A minibinder against Ligilactobacillus faecis dUTPase

The starting design is a 70-residue, three-helix minibinder that lays its first helix across a mostly helical face of dUTPase from Ligilactobacillus faecis. Every structure and binding outcome here comes from computation, with no experimental data behind it.

Target sequence: MDITKLAELARRDKTLPLLPLKDPLNEKKASLYAELELNLATFFRSPKEERLKRYCIVLKDFLAIANETKWLYLLLLDEQQIVQFSTKWQTRSLNVLYLILQQQVNKSYFERKSEPLVHAWHIFIKYGLVEAGFTPEQIEEKYYELYA

Starting binder: GKKKDEEKEAKEKANKSWDKFEDALERLFDKFGGDGDDEEQEEEMVAAAKKIQDADDADEIEKAAKEVLN

This is the structural model for those sequences.
């Protein structure tokens, strides 16, 4: 999966944020993180036929944050990392996993730290490949359909 | 260049942080993903998760996991 190319496409996205911006210059990062949190919730509650589309929307939100913070290089994935992410996860507590995922996103914003965002990113990628059963090819094709 | 070296080091640090975080999560789910639906066990799991979530780097994550998941 070519994360650099996907991030380039995210920069071209002009979709308006779900929450209104009253001060666009000073609220840009908060808006991007809020968008990610809202779309994560939407993905996890989505019906099966919409899940891949909603997954790609969340993927774009992660990359929009990475572009704004200049942390994209931390989110790059090589083939070895993709193979390692395919290891089956014990998902007996999806609710707790979801809460941890959202908490790490929130921590990244308020503490201005990249590592919680990287944690959330890897949780999200692993969930898509292992639990949702998407292939990298399916994700990339759908993403290009939405944002190319 | 110097910026490329700094990014490589930051990437390696982030990868280590994720490795420790993933290990901590797997241990958390193993210890508390059993057959108990006991309120005391849930409070213990929440406290453990909070320590892991609040840790700031790979060393702190590993230390937090050892303190709460042994």
């Amino acid at each position: 999966m070519d994360i650099t190319k996907l991030a380039e496409l995210a920069r071209r996205d002009k979709t308006l944020p779900l929450l209104p911006l009253k001060d666009p210059l000073n609220e840009k990062k908060a808006s991007l993180y809020a968008e990610l949190e809202l779309n994560l919730a939407t993905f996890f509650r989505s019906p099966k036929e919409e899940r891949l589309k909603r997954y790609c929307i969340v993927l774009k939100d992660f990359l929009a944050i990475a572009n704004e913070t200049k942390w994209l290089y931390l989110l790059l994935l090589d083939e070895q990392q993709i193979v390692q992410f395919s290891t089956k996860w014990q998902t007996r507590s999806l609710n707790v996993l979801y809460l941890i995922l959202q908490q790490q996103v929130n921590k990244s914003y308020f503490e201005r730290k990249s590592e919680p965002l990287v944690h959330a990113w890897h949780i999200f990628i692993k969930y898509g490949l292992v639990e949702a059963g998407f292939t990298p090819e399916q994700i990339e094709e759908k993403y290009y359909e939405l944002y190319a | 260049g110097k910026k490329k070296d700094e990014e490589k080091e930051a990437k390696e640090k982030a990868n280590k942080s994720w490795d420790k975080f993933e290990d901590a999560l797997e241990r958390l789910f193993d210890k508390f993903g059993g057959d108990g639906d006991d309120e005391e066990q849930e409070e213990e799991m929440v406290a453990a998760a909070k320590k892991i979530q609040d840790a700031d780097d790979a060393d702190e994550i590993e230390k937090a996991a050892k303190e709460v998941l042994n």

Residues numbered up to 70 are the binder's; every target residue discussed has a higher number. In helix 1, E7 and A10 rest against target Y73, K11 hydrogen-bonds to the backbone of L74 and L76, and A14 meets V118. W18, F21, L25 and F29 cover a largely nonpolar stretch running from target H119 and I123 past I100 to V96 and L97, while E22 forms a salt bridge with K126. The backbone of Q53, D54 and A55, where helix 2 ends, hydrogen-bonds to target K107.

Trial 1. One would expect the A10I, A14N and F29G variant to bind more weakly than the starting design. I10 shifts from target Y73 to L74, N14 trades V118 for contacts with L74, S114 and E115, and K11 loses its hydrogen bonds. G29 has no side chain to cover V96 and L97, a loss the new polar contacts may not repay.

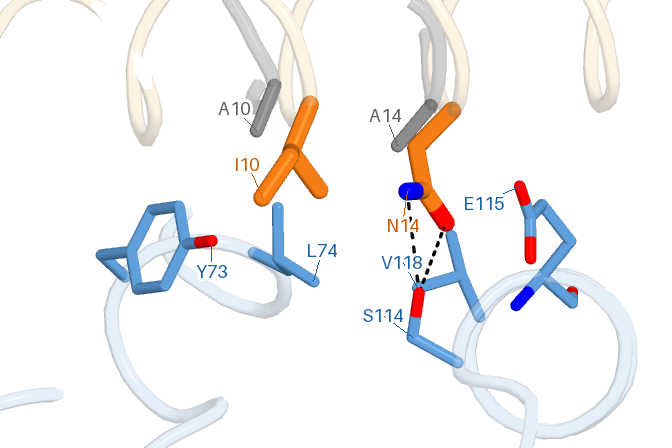
A14N and A10I near target Y73, L74, S114, E115 and V118, with old side chains gray, new ones orange and target residues blue. Here and below, any dashes link polar atoms that lie close in one sampled model; the text counts only contacts that most of the models share.

Trial 2. Carrying E7A and F29W, the binder is predicted to be greatly impaired in binding. A7 still meets target Y73, while W29 keeps L97 but leaves V96 for W89 and T91. The larger ring may fit poorly, although shortening E7 could also contribute.

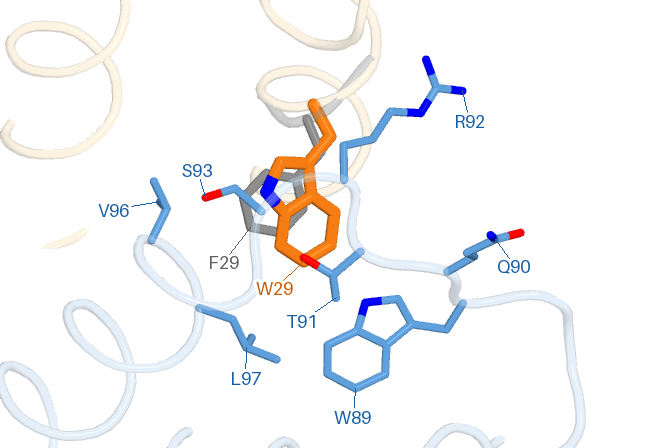
F29W beside target W89, T91, V96 and L97.

Trial 3. As a result of E22D, G36L and Q41T, predicted affinity is gained. The shorter D22 keeps the salt bridge to target K126 and adds a hydrogen bond to W89. Positions 36 and 41 stay off the target, so D22 is the likeliest cause, though it is not tested alone. All three replacements are carried into the current lead.

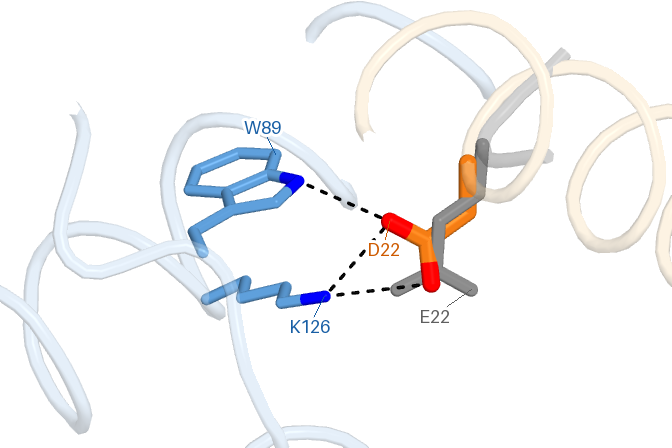
E22D with target W89 and K126.

Trial 4. Introduce F21Y, E26D and D56E and the prediction is a decline in binding. Unlike F21, Y21 misses target I100 and I123, perhaps because its hydroxyl is unwelcome among nonpolar side chains. D26 keeps K88 but gives up W89 and a salt bridge to K126. E56 stays paired with K113 but loses K107.

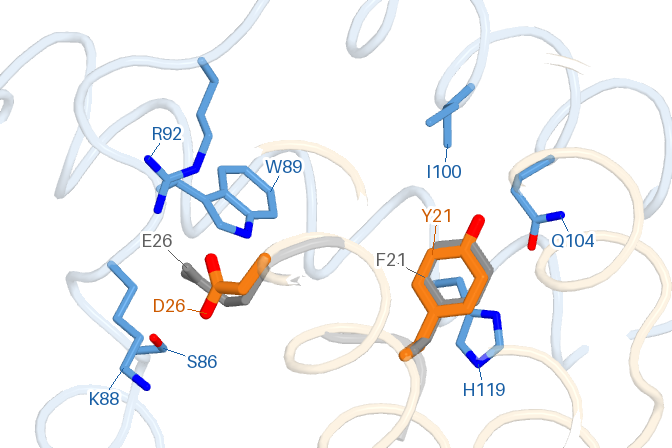
F21Y and E26D among target K88, W89, I100, Q104 and H119.

Trial 5. Scoring K11Y, W18I and I61Q suggests much poorer binding. The variant cannot be placed reliably, so only the old contacts offer clues. The replacements remove the amine that bonds to the target backbone at L74 and L76, and the broad ring spanning F85, H119, H122 and I123. I61, in helix 3, only grazes H119, but a polar residue there might unsettle the fold.

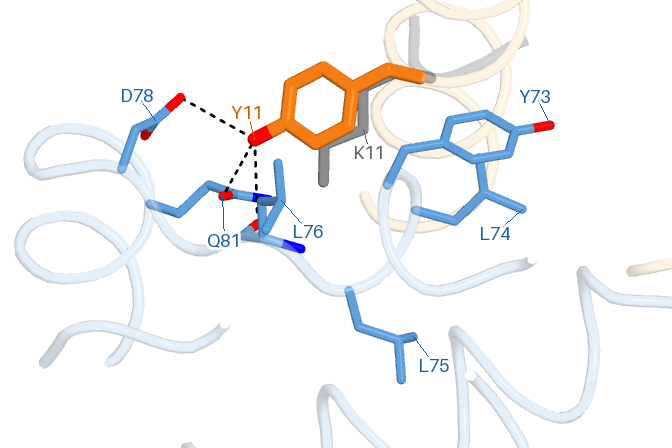
K11Y near target L74, L76 and Q81.

Trial 6. With K11W and L25Y, one would expect weaker binding than the current lead's. W11 lies against target L74 and Q81 and still bonds to the L76 backbone, but not to that of L74. Y25 keeps only I100, where leucine also reaches W89 and I123, and D22 loses its bond to W89. The bulkier rings seem to fit less closely.

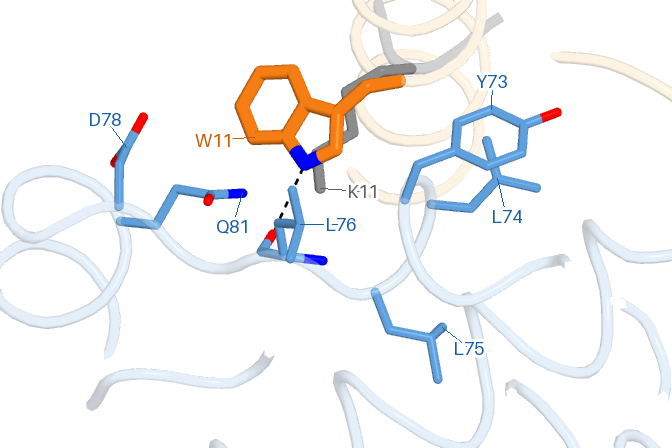
K11W near target L74, L76 and Q81.

Trial 7. Carrying F21H, E26R and Q53E, the binder is computed to bind far less well. No dependable binding geometry emerges. Plausible costs are a polar ring facing target I100 and I123, a positive charge facing K88 and K126, and an acid where Q53 lies against I100 and Q103.

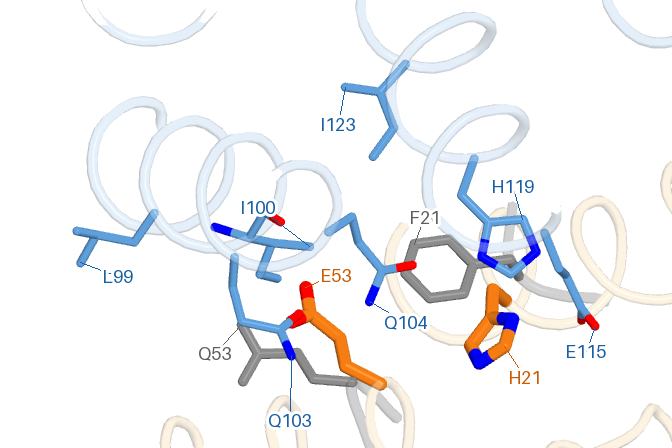
Q53E and F21H near target I100, Q103, Q104 and H119, with the variant laid onto the earlier design's pose.

Trial 8. With A14G and E26D, predicted affinity is neither gained nor lost to any clear degree. G14 lets go of target V118. D26 drops the K126 salt bridge but keeps K88 and the bond to the W89 backbone. Since E26D is tolerated here, the decline in trial 4 more likely comes from F21Y or D56E. The current lead stays.

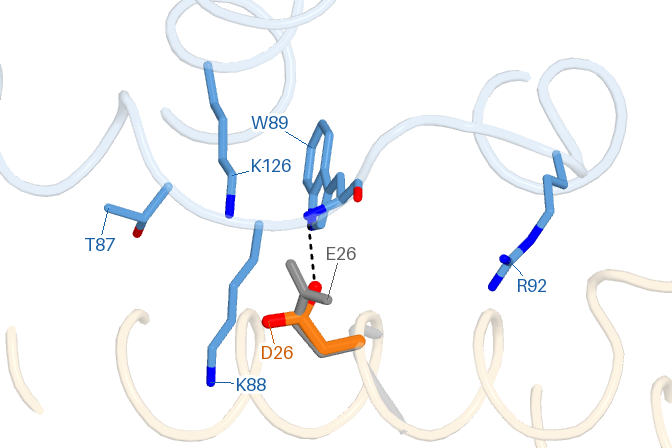
E26D with target K88, W89 and K126.

Trial 9. Introduce F21Y and L28F and what you get is a modelled decline in binding. F28 settles against target V96, which leucine only brushes, but Y21 again loses I100 and I123. The repetition points toward the tyrosine hydroxyl as a liability, without isolating it.

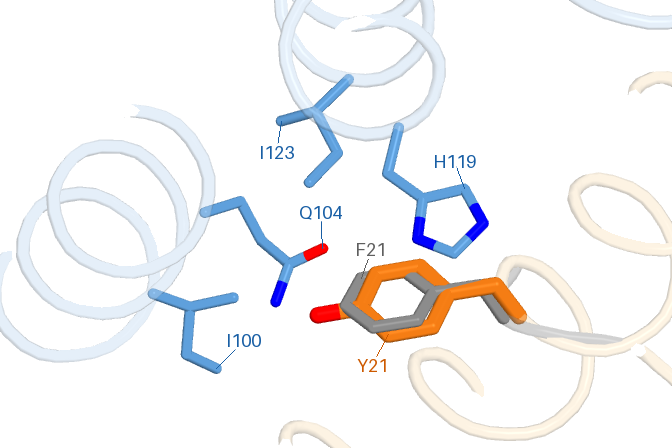
F21Y with target I100, Q104, H119 and I123.

Trial 10. Scoring E26F and D30E suggests essentially unchanged binding. F26 rests on target W89 but gives up K88 and the glutamate's polar bonds, while E30 loses a faint contact with R92. Aromatic contact may offset those losses, or the bonds may be worth little. Neither replacement is kept.

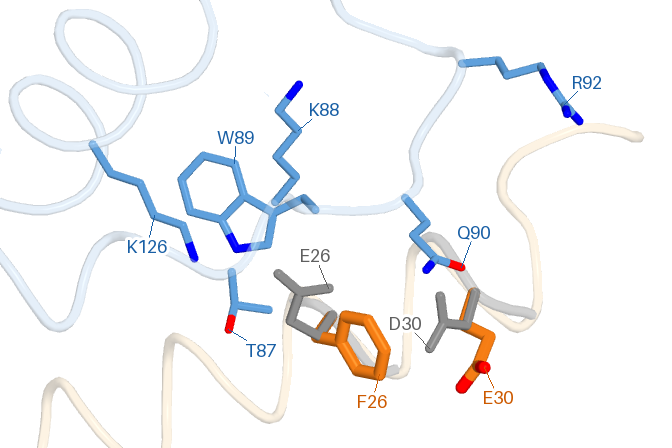
E26F and D30E near target K88, W89, R92 and K126.

Trial 11. One would expect the A14F, F29H and Q53D variant to bind far more weakly than the current lead. Its position on the target is uncertain. F14 may crowd target V118, H29 brings polarity to the contact with L97, and D53 may be too short and too charged to replace glutamine against I100 and Q103.

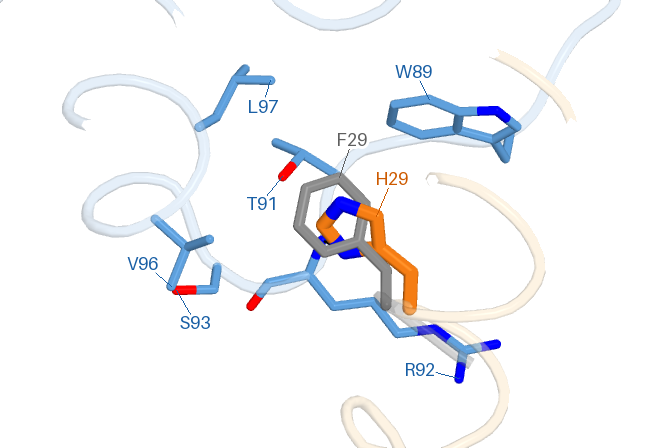
F29H near target T91, S93 and L97.

Trial 12. Carrying A14V and D57G, the binder is predicted to be improved in binding. V14 bridges target L74 and V118, where alanine reaches only V118. In the loop after helix 2, G57 makes a backbone hydrogen bond to E115 and removes an acid from beside that acidic residue. Either replacement could be responsible, and both join the current lead, in which E26 and D30 pair with target R92.

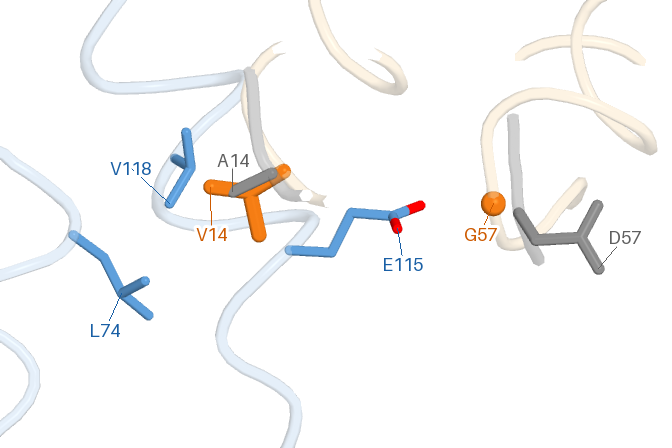
A14V and D57G with target L74, E115 and V118.

Trial 13. As a result of A10E, G34P and V46A, computed affinity hardly moves. E10 keeps target Y73 and adds L74, P34 just skims R92, and position 46 stays clear of the target. These peripheral positions appear tolerant, but the replacements are not carried forward.

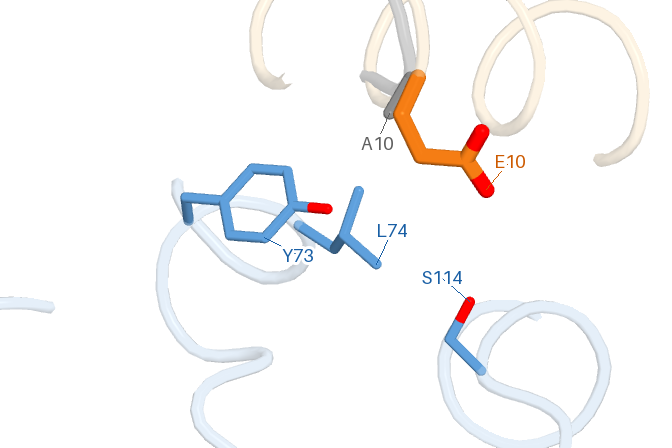
A10E near target Y73, L74 and S114.

Trial 14. Introduce F21L and F29H and a steep decline in binding is predicted. L21 retains target H119 but no longer reaches I100 or Q104. H29 leaves S93 and L97 to hydrogen-bond with the backbone of Q90, T91 and R92, and D30 loses its salt bridge. New polar bonds apparently cannot replace the nonpolar cover of the phenylalanines.

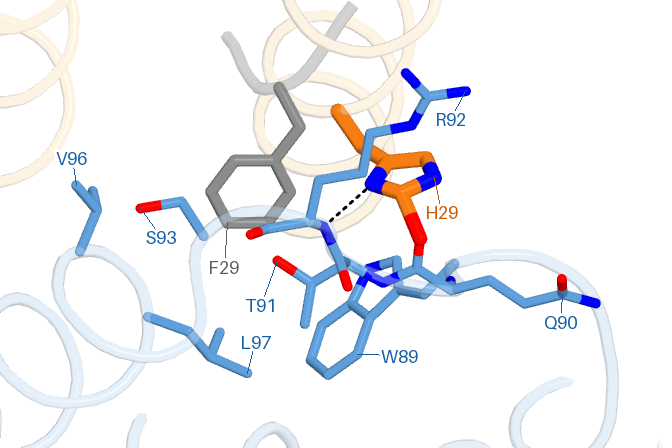
F29H beside target Q90, T91, R92, S93 and L97.

Trial 15. Scoring E26V and A55P suggests much poorer binding. The model finds no trustworthy placement. V26 cannot pair with target R92, but position 26 tolerates phenylalanine in trial 10. Suspicion therefore leans toward P55, whose rigid ring could distort the backbone that bonds to K107.

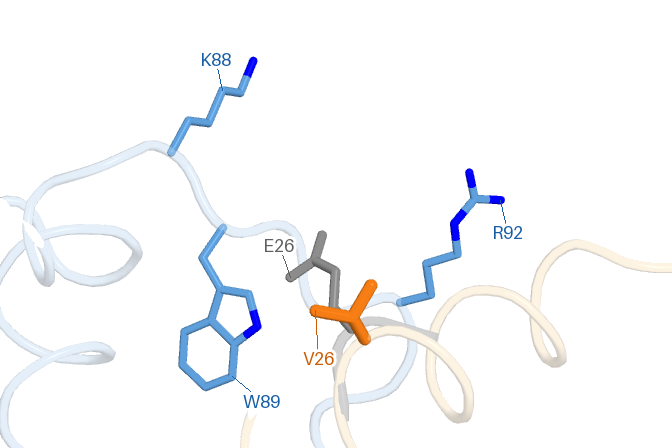
E26V near target K88, W89 and R92.

Trial 16. From S17N, F21W and E26Q together, one would expect far weaker binding than the current lead's. N17 keeps serine's hydrogen bond to target E115 but not the one to H119, and Q26 retains only a contact with W89. W21 holds all of F21's partners and adds I123, yet N15 loses Q81 and A55 loses K107. The larger ring may nudge the binder out of position, though the contacts do not fully explain so large a drop.

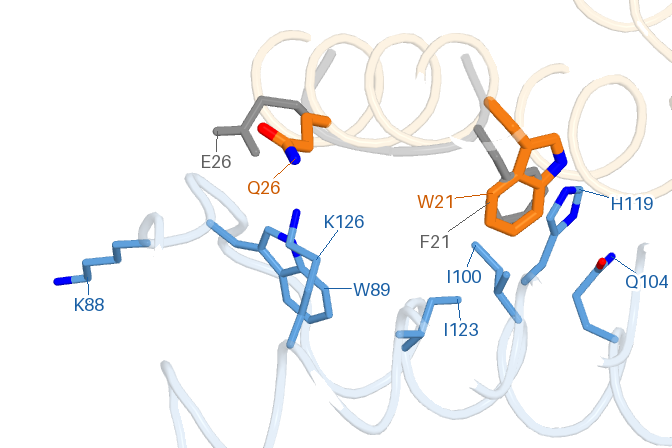
F21W and E26Q among target K88, W89, I100, Q104, H119 and I123.

Trial 17. Carrying E7L, F21N and D56Y, the binder is predicted to be severely impaired in binding. It has no well-defined position on the target. L7 alters the contact with target Y73, the small, polar N21 is a poor substitute for a ring against I100, and Y56 cannot form salt bridges with K107 and K113. Their shares cannot be separated.

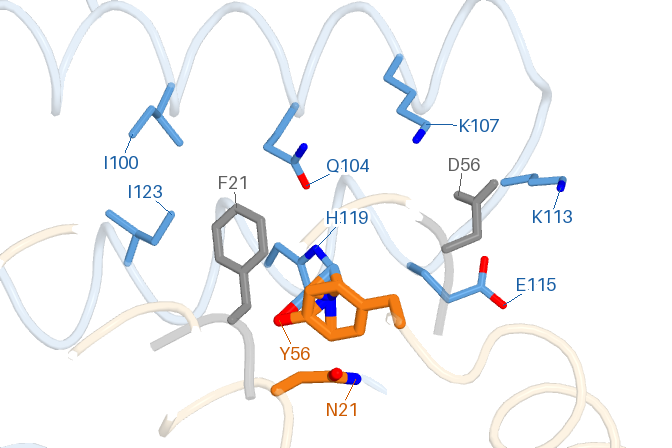
D56Y and F21N near target I100, Q104, K107, K113 and H119.

Trial 18. As a result of K11L and A55D, much of the predicted affinity is lost. The modelled complex is too uncertain to read. Leucine's side chain cannot hydrogen-bond to the target backbone at L74 and L76, and D55 may disturb the acidic loop that meets K107.

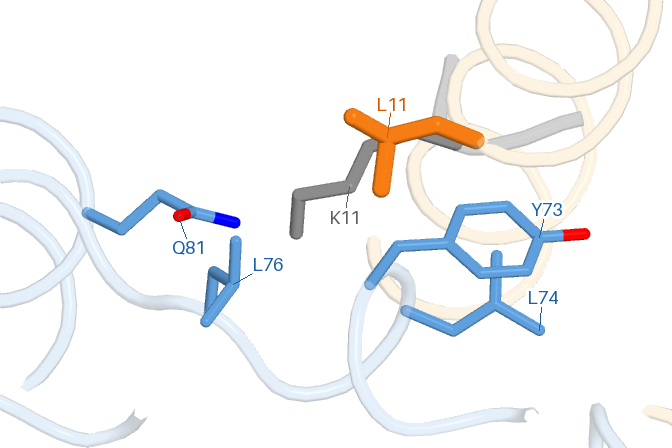
K11L near target Y73, L74, L76 and Q81.

Trial 19. Introduce E26D, D30E and D54P and the computed result is a sharp decline in binding. No reliable arrangement is found. E26D and D30E are each tolerated in earlier trials, although here both alter salt bridges to target R92. The stronger suspect is P54, which could deform the end of helix 2 where it bonds to K107.

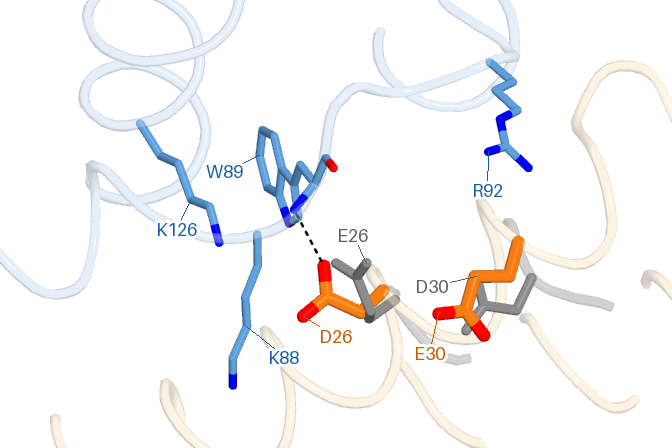
E26D and D30E near target K88, W89, R92 and K126.

The best design overall is that of trial 12, which carries A14V, E22D, G36L, Q41T and D57G. It is predicted to bind better than the start, with a confidently modelled interface.

Final binder: GKKKDEEKEAKEKVNKSWDKFDDALERLFDKFGGDLDDEETEEEMVAAAKKIQDADGADEIEKAAKEVLN

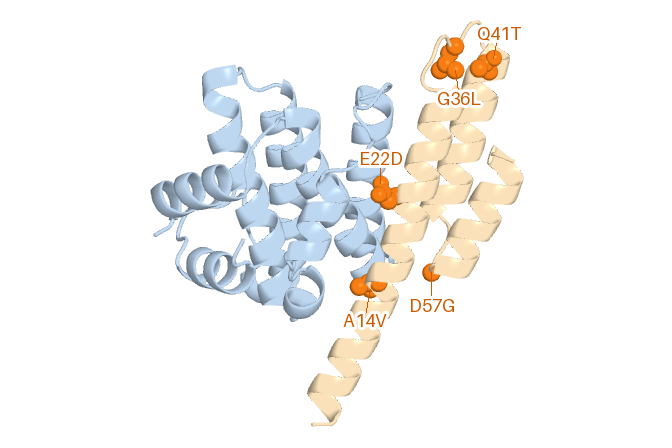
The whole final complex, with the target pale blue, the binder pale orange and the side chains that differ from the start as orange spheres.

The predictions favor a nonpolar face on helix 1: W18 over target F85, H119, H122 and I123, F21 against I100, Q104 and H119, L25 against I100 and I123, and F29 against L97. Size seems to matter as well as character, since every variant that replaces one of these is predicted to bind worse, even with a larger ring. Position 14 appears to suit a modest nonpolar side chain such as valine, between target L74 and V118.

Around this core, the predictions favor lysine at 11 for the target's L74 and L76 backbone, aspartate at 22 for W89 and K126, aspartate at 56 for K107 and K113, and glycine at 57 beside E115. Positions 10, 26 and 30 look more forgiving. They disfavor polar residues at 21 and 29, acids at 53 or 55, and proline at 54 or 55, where the binder's backbone meets K107. Because replacements are always tried in groups, each of these preferences remains an inference.